Student: The target is holo-[acyl-carrier-protein] synthase from Bacteria candidate phyla. The site is mostly exposed strands, mixing valines and isoleucines with serines and charged residues. How does a binder cover the greasy parts while satisfying the polar ones?

Target sequence: MVRIGVDIVDIPRIRKAYEKYRDRFLKRVYSDAEIDYAFSRIDPFPSLAVRFAAKEAILKASGLRLPYHRIEILGRPPQVFINGRKGEGFSISLSHSSHDAVAVVIWVDTGN

Starting binder, an 87-residue minibinder: EKIIIVEIDSNGKKVSKDLKDPEEIVIELAKKIQEKFPKAGIKVKIQIKPKIDPDGNLLITIFLIISKDGEEPRKMKFNLVFPLNKQ

Modelled complex:
């Protein structure tokens, strides 16, 4: 069975959440590895925004119920990790413009 | 005032439907993308190009163009790969 998730996030919305809540926002949503990657870039907010969108799309596609920071989007090309293990059956693509961050997720349930 | 264009690649070849029905995948992708852009005054053009590579993987390329009056069009591209024949 194939399931699909799509989400879009306004990049300024992520910036505002960070400005208001700082570490509380980051640690609720992202892993340490994702935070380190985002803040190694000149502008961290596109990276944070696409990963927020990806986690939303992953939850919608898979039906999983997990805190966002337990879903990690790591590597190049991006790969999905769930509770520290590679998420089986996920294919994702992330993209952003100057304002929008979009994630597209296909999930294949290999359980037959 | 939503605009959705679903395109099959130039060879017109449909992906095998026995395992996953790739046409349904493309249609569902377009629906999901459209659902996320239902804003007034925004036009969205979606072009989805499915392709089977020689190894039997489904390659999906998505082009997304978002247009709003008074702003430059925002363009995004997505590349997805997943195996159809891996069991």

Tutor: This one lays its first helix and third strand against the site. All structures here, and all verdicts on binding, are computed rather than measured. Each mutant is compared with the template, the best design so far.

Student: Does K32L, in the binder's first helix, raise binding?

Tutor: It doesn't; it is predicted to lower it. Leucine touches target Ile4 and Val6 just as lysine does, so the extra hydrophobicity seems to buy nothing, and binder Lys36 stops packing against target Asp7.

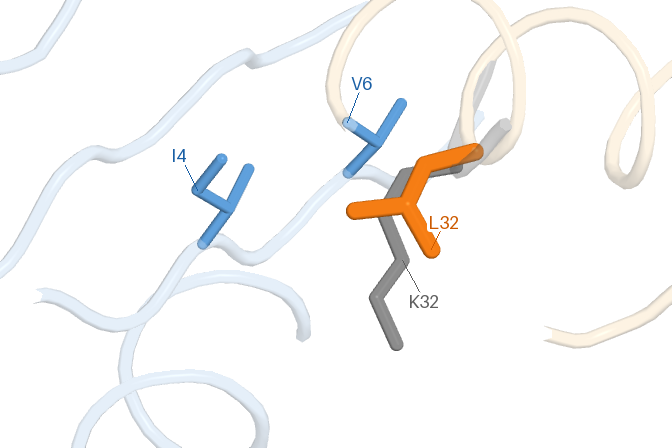
K32L beside target Ile4 and Val6, with the old side chain gray, the new one orange and target residues blue. In every panel, a dashed line is a polar contact in that particular model; only those that persist from model to model count as bonds in the text.

Student: Is F78L, in the third strand, likely to strengthen binding?

Tutor: Yes, likely. Both side chains cover target Ser93, Leu94, Ser95, Val102 and Val104. The smaller leucine may let its neighbors settle closer, since binder Ile66 and Met76 now reach target Asp100. This becomes the template.

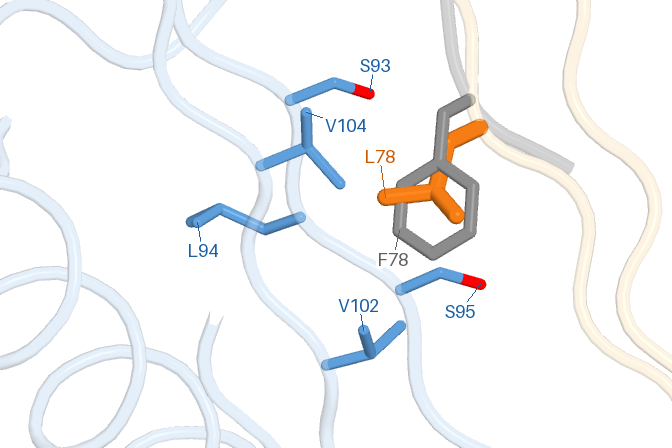
F78L with target Ser93, Leu94, Ser95, Val102 and Val104.

Student: What is the consequence of K36F in the helix with F82M in the third strand?

Tutor: Essentially unaltered binding, as modelled. Phe36 lies across target Val6, Asp7 and Ile8, giving up lysine's salt bridge to Asp7 but escaping the like charge of target Lys60. Met82 keeps target Val2 and Ile106 but loses Val108. Gains and losses may cancel, and the template stays.

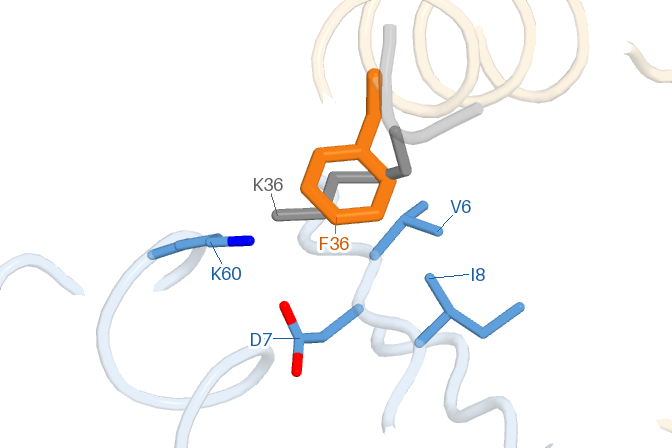
K36F with target Val6, Asp7, Ile8 and Lys60.

Student: Is the loop mutant I42F a weaker or stronger partner?

Tutor: Apparently neither, by prediction. Neither side chain makes steady contact with the target, which probably explains the indifference. We keep isoleucine.

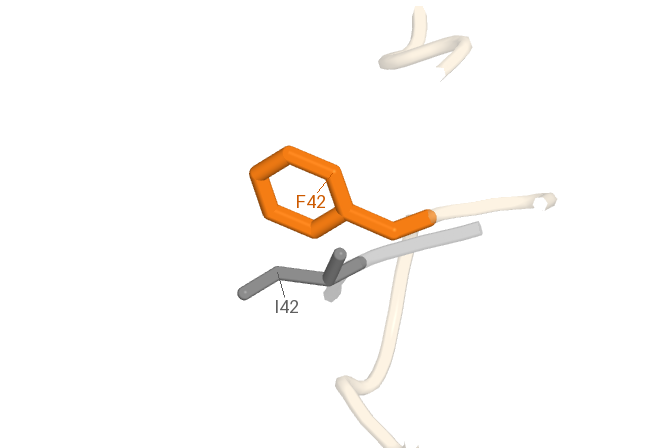
I42F, with no target residue close enough to draw.

Student: How does K32M with L80W affect affinity?

Tutor: Predicted affinity falls sharply, and no reliable complex emerges. In the template, the third strand's Leu80 fits against target Ser91, Ile92, Ser93, Val104 and Ile106. Tryptophan may be too large there, though Met32 could share the blame.

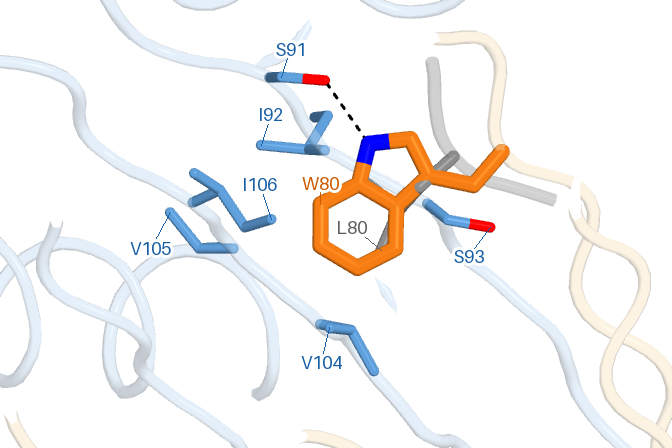
L80W with target Ser91, Ile92, Ser93, Val104, Val105 and Ile106.

Student: Would I25Y in the helix with K75R in the third strand improve, impair or maintain binding?

Tutor: Likely impair it severely; the binder's placement becomes uncertain. Ile25 only grazes target Ile4 and Ile106, and Lys75 just brushes target Ser97. Such faint contacts don't explain the loss.

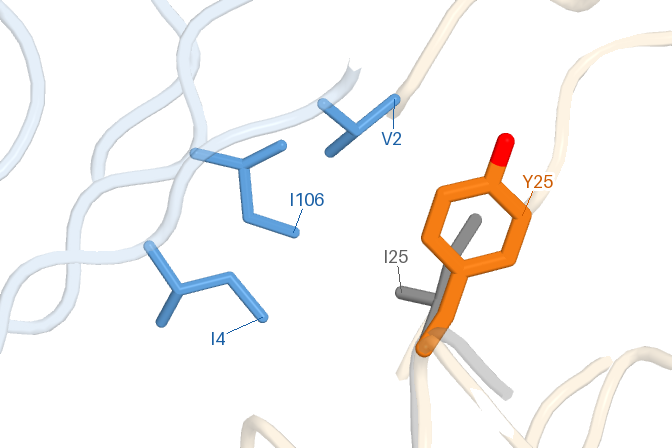
I25Y with target Val2, Ile4 and Ile106.

Student: Does K36E raise binding?

Tutor: It does, greatly, in the prediction. Lysine pairs with target Asp7 but sits near the positive Lys60. Glutamate reverses this, forming a salt bridge with Lys60 while tolerating Asp7 nearby. Binder Phe37 also gains target Val6 and Val102, and binder Ile42 reaches target Ile8. Since the Phe36 mutant also removes the repulsion without a net gain, the new pairing probably matters. This is the new template.

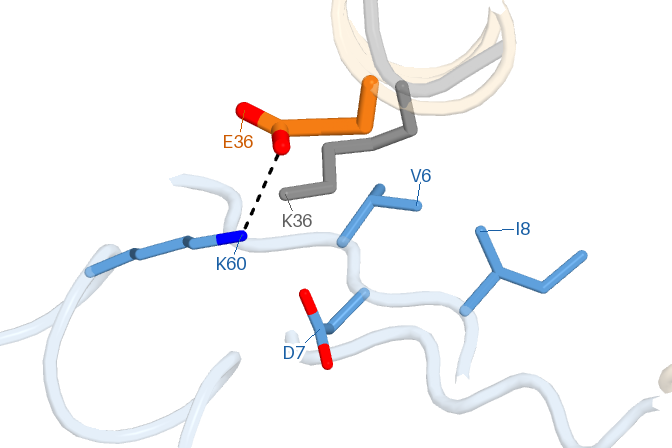
K36E with target Val6, Asp7, Ile8 and Lys60.

Student: Is I42F with R74K, in the third strand, likely to strengthen binding?

Tutor: No, it probably weakens it greatly, leaving no dependable binding geometry. In the template, Ile42 rests on target Ile8, while Arg74 lies against target His99 and pairs with Asp100. Disturbing either could be responsible.

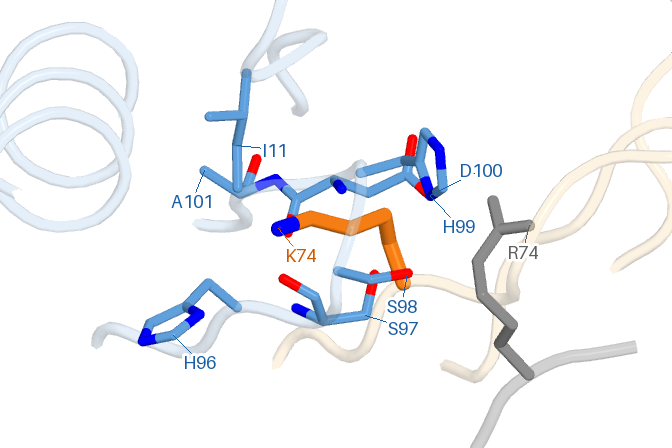
R74K laid onto the earlier design's pose, with target Ser97, Ser98, His99 and Asp100 among the residues drawn.

Student: What follows from M76V with N79H, both in that strand?

Tutor: Much reduced binding, as computed. Valine keeps target Ser95, Ser97 and Val102 but loses methionine's reach to His96 and Asp100. His79 retains the backbone hydrogen bond to target Ser93. The shortening may hurt, but the two mutations can't be separated.

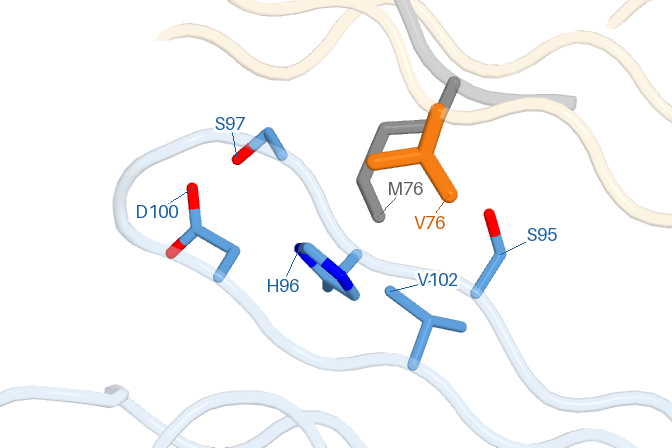
M76V with target Ser95, His96, Ser97, Asp100 and Val102.

Student: On the present template, is I42F alone weaker or stronger?

Tutor: Far weaker, it appears from the model. Phenylalanine touches target Val102 as well as Ile8, but the binder sits differently. Now that this position meets the target, a ring seemingly cannot fit without shifting the binder. A mutation's effect depends on its surroundings.

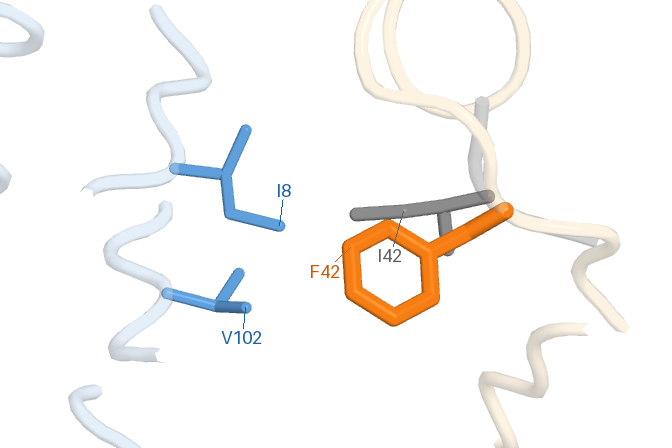
I42F with target Ile8 and Val102, the old binder laid onto the new pose.

Student: How does L29F in the helix with L78I affect affinity?

Tutor: Computed affinity decreases steeply. Phe29 spreads from target Ile4 onto Val6, Val104 and Ile106, while Ile78 keeps the target's Val102 and Val104 but loses Ser93, Leu94 and Ser95. The ring might wedge the surfaces apart, or isoleucine's branch near the backbone might fit poorly.

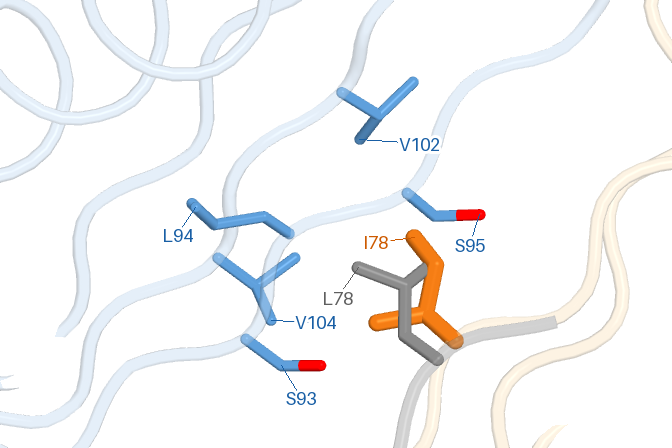
L78I with target Ser93, Leu94, Ser95, Val102 and Val104.

Student: Would L78K improve, impair or maintain binding?

Tutor: Likely impair it heavily, with no trustworthy placement of the binder. Lysine would put a charge where leucine covers target Val102 and Val104, and burying it without a partner is presumably costly.

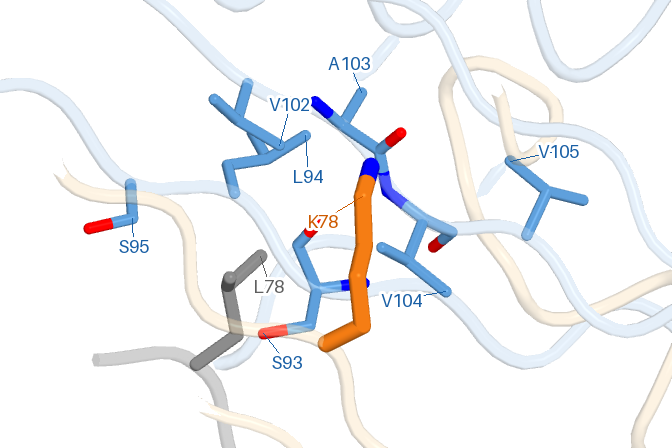
L78K laid onto the earlier design's pose, with target Ser93, Ser95, Val102 and Val104 among the residues drawn.

Student: Does R74K alone raise binding?

Tutor: It doesn't; predicted binding drops. Lysine only skims target Ser97 and Ser98, losing both His99 and the salt bridge to Asp100. Charge alone seems insufficient without arginine's reach and broad, flat tip.

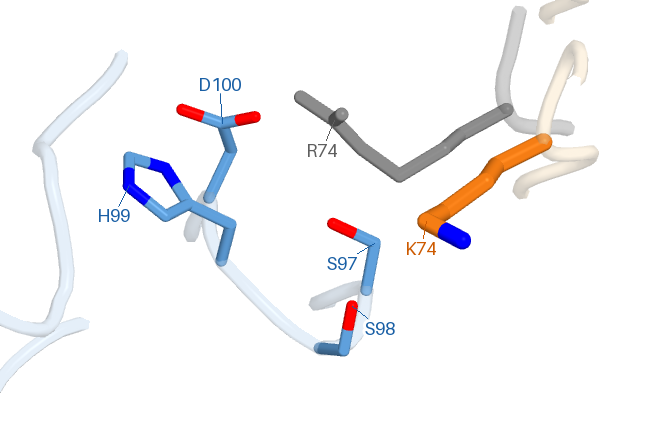
R74K with target Ser97, Ser98, His99 and Asp100.

Student: Is A40K in the helix with I66Y in the second strand likely to strengthen binding?

Tutor: Yes, likely. Where alanine hardly reaches target Ile8, Lys40 hydrogen-bonds to its backbone and forms a salt bridge with target Asp7, the acid near binder Glu36. Tyr66 keeps isoleucine's contact with target Asp100, adds a hydrogen bond to it and leans on Ile8. Binder Leu78 and Leu80 shed some packing. Either mutation could supply the gain, and both enter the template.

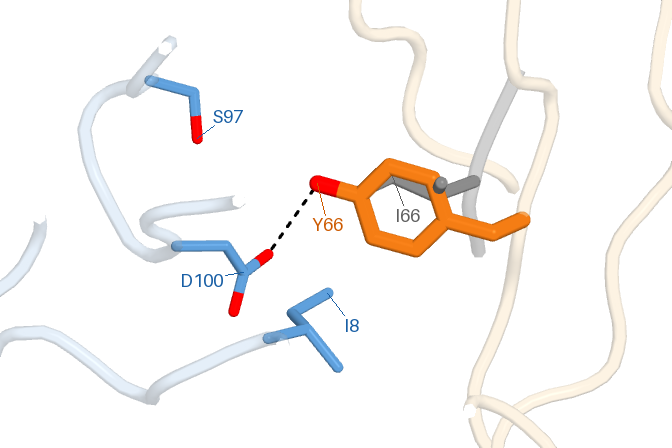
I66Y with target Ile8, Ser97 and Asp100.

Student: What is the consequence of L78H?

Tutor: Greatly reduced binding, by prediction. Histidine hydrogen-bonds to target Ser93 and adds contact with Leu94 and Val104, so lost contact isn't the explanation. Burying a polar ring against valines may cost more than the bond repays.

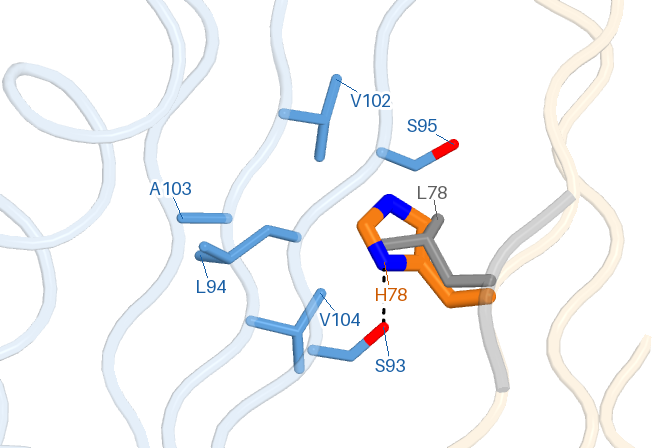
L78H with target Ser93, Leu94, Ser95, Val102, Ala103 and Val104.

Student: Is M76I a weaker or stronger partner?

Tutor: Apparently neither, as modelled. Isoleucine loses target Asp100 but holds Ser95, His96 and Val102. So branching is tolerated here, and the contact with Asp100 looks dispensable in this template. Methionine stays.

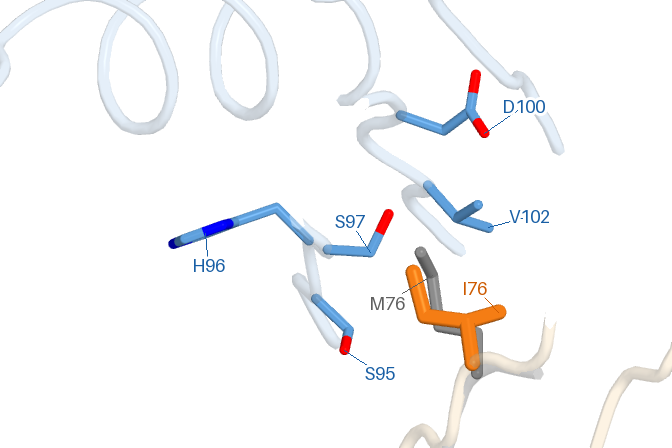
M76I with target Ser95, His96, Ser97, Asp100 and Val102.

Student: How does K32L affect affinity on this template?

Tutor: Predicted affinity decreases. Leucine extends from target Ile4 onto Gly5 and Val6, but binder Glu36 no longer packs against target Lys60. Both times, leucine here costs position 36 a contact, which may outweigh any hydrophobic gain.

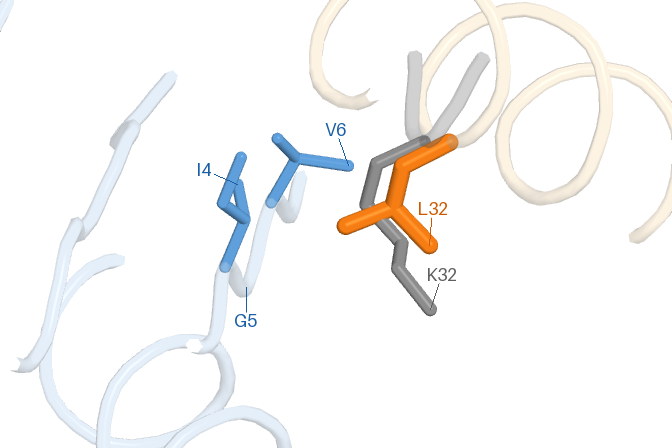
K32L with target Ile4, Gly5 and Val6.

Student: Which design comes out best?

Tutor: The one carrying F78L, K36E, A40K and I66Y. It is predicted to bind far better than the start, with a confidently modelled interface.

Final binder: EKIIIVEIDSNGKKVSKDLKDPEEIVIELAKKIQEEFPKKGIKVKIQIKPKIDPDGNLLITIFLIYSKDGEEPRKMKLNLVFPLNKQ

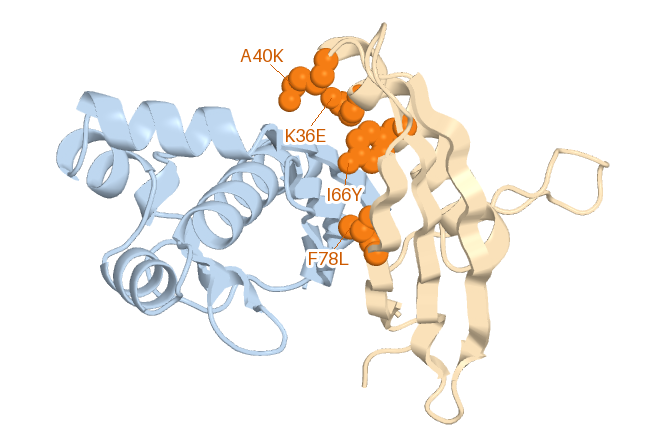
The final complex, with the target pale blue, the binder pale orange and side chains that differ from the start as orange spheres.

Student: So what does this target want from a binder?

Tutor: The predictions favor a strand that hydrogen-bonds through its backbone to target Ser93 and Ser95 and presents moderately sized nonpolar side chains: methionine or isoleucine at binder position 76, and leucine at 78 and 80. Binder Phe82 covers target Ile106 and Val108, while Leu29, Ile33, Phe37 and Ile42 line the target's Ile4, Val6 and Ile8.

Around that core, they favor matched polar partners: binder Glu36 for target Lys60, binder Arg74 for target Asp100, and, as a pair, binder Lys40 and Tyr66 for target Asp7 and Asp100.

They disfavor lysine or histidine at binder position 78, leucine at 32, lysine at 74, and phenylalanine at 42 once that loop touches the target. Large rings at 25, 29 and 80 are suspect, though each appears only alongside another mutation.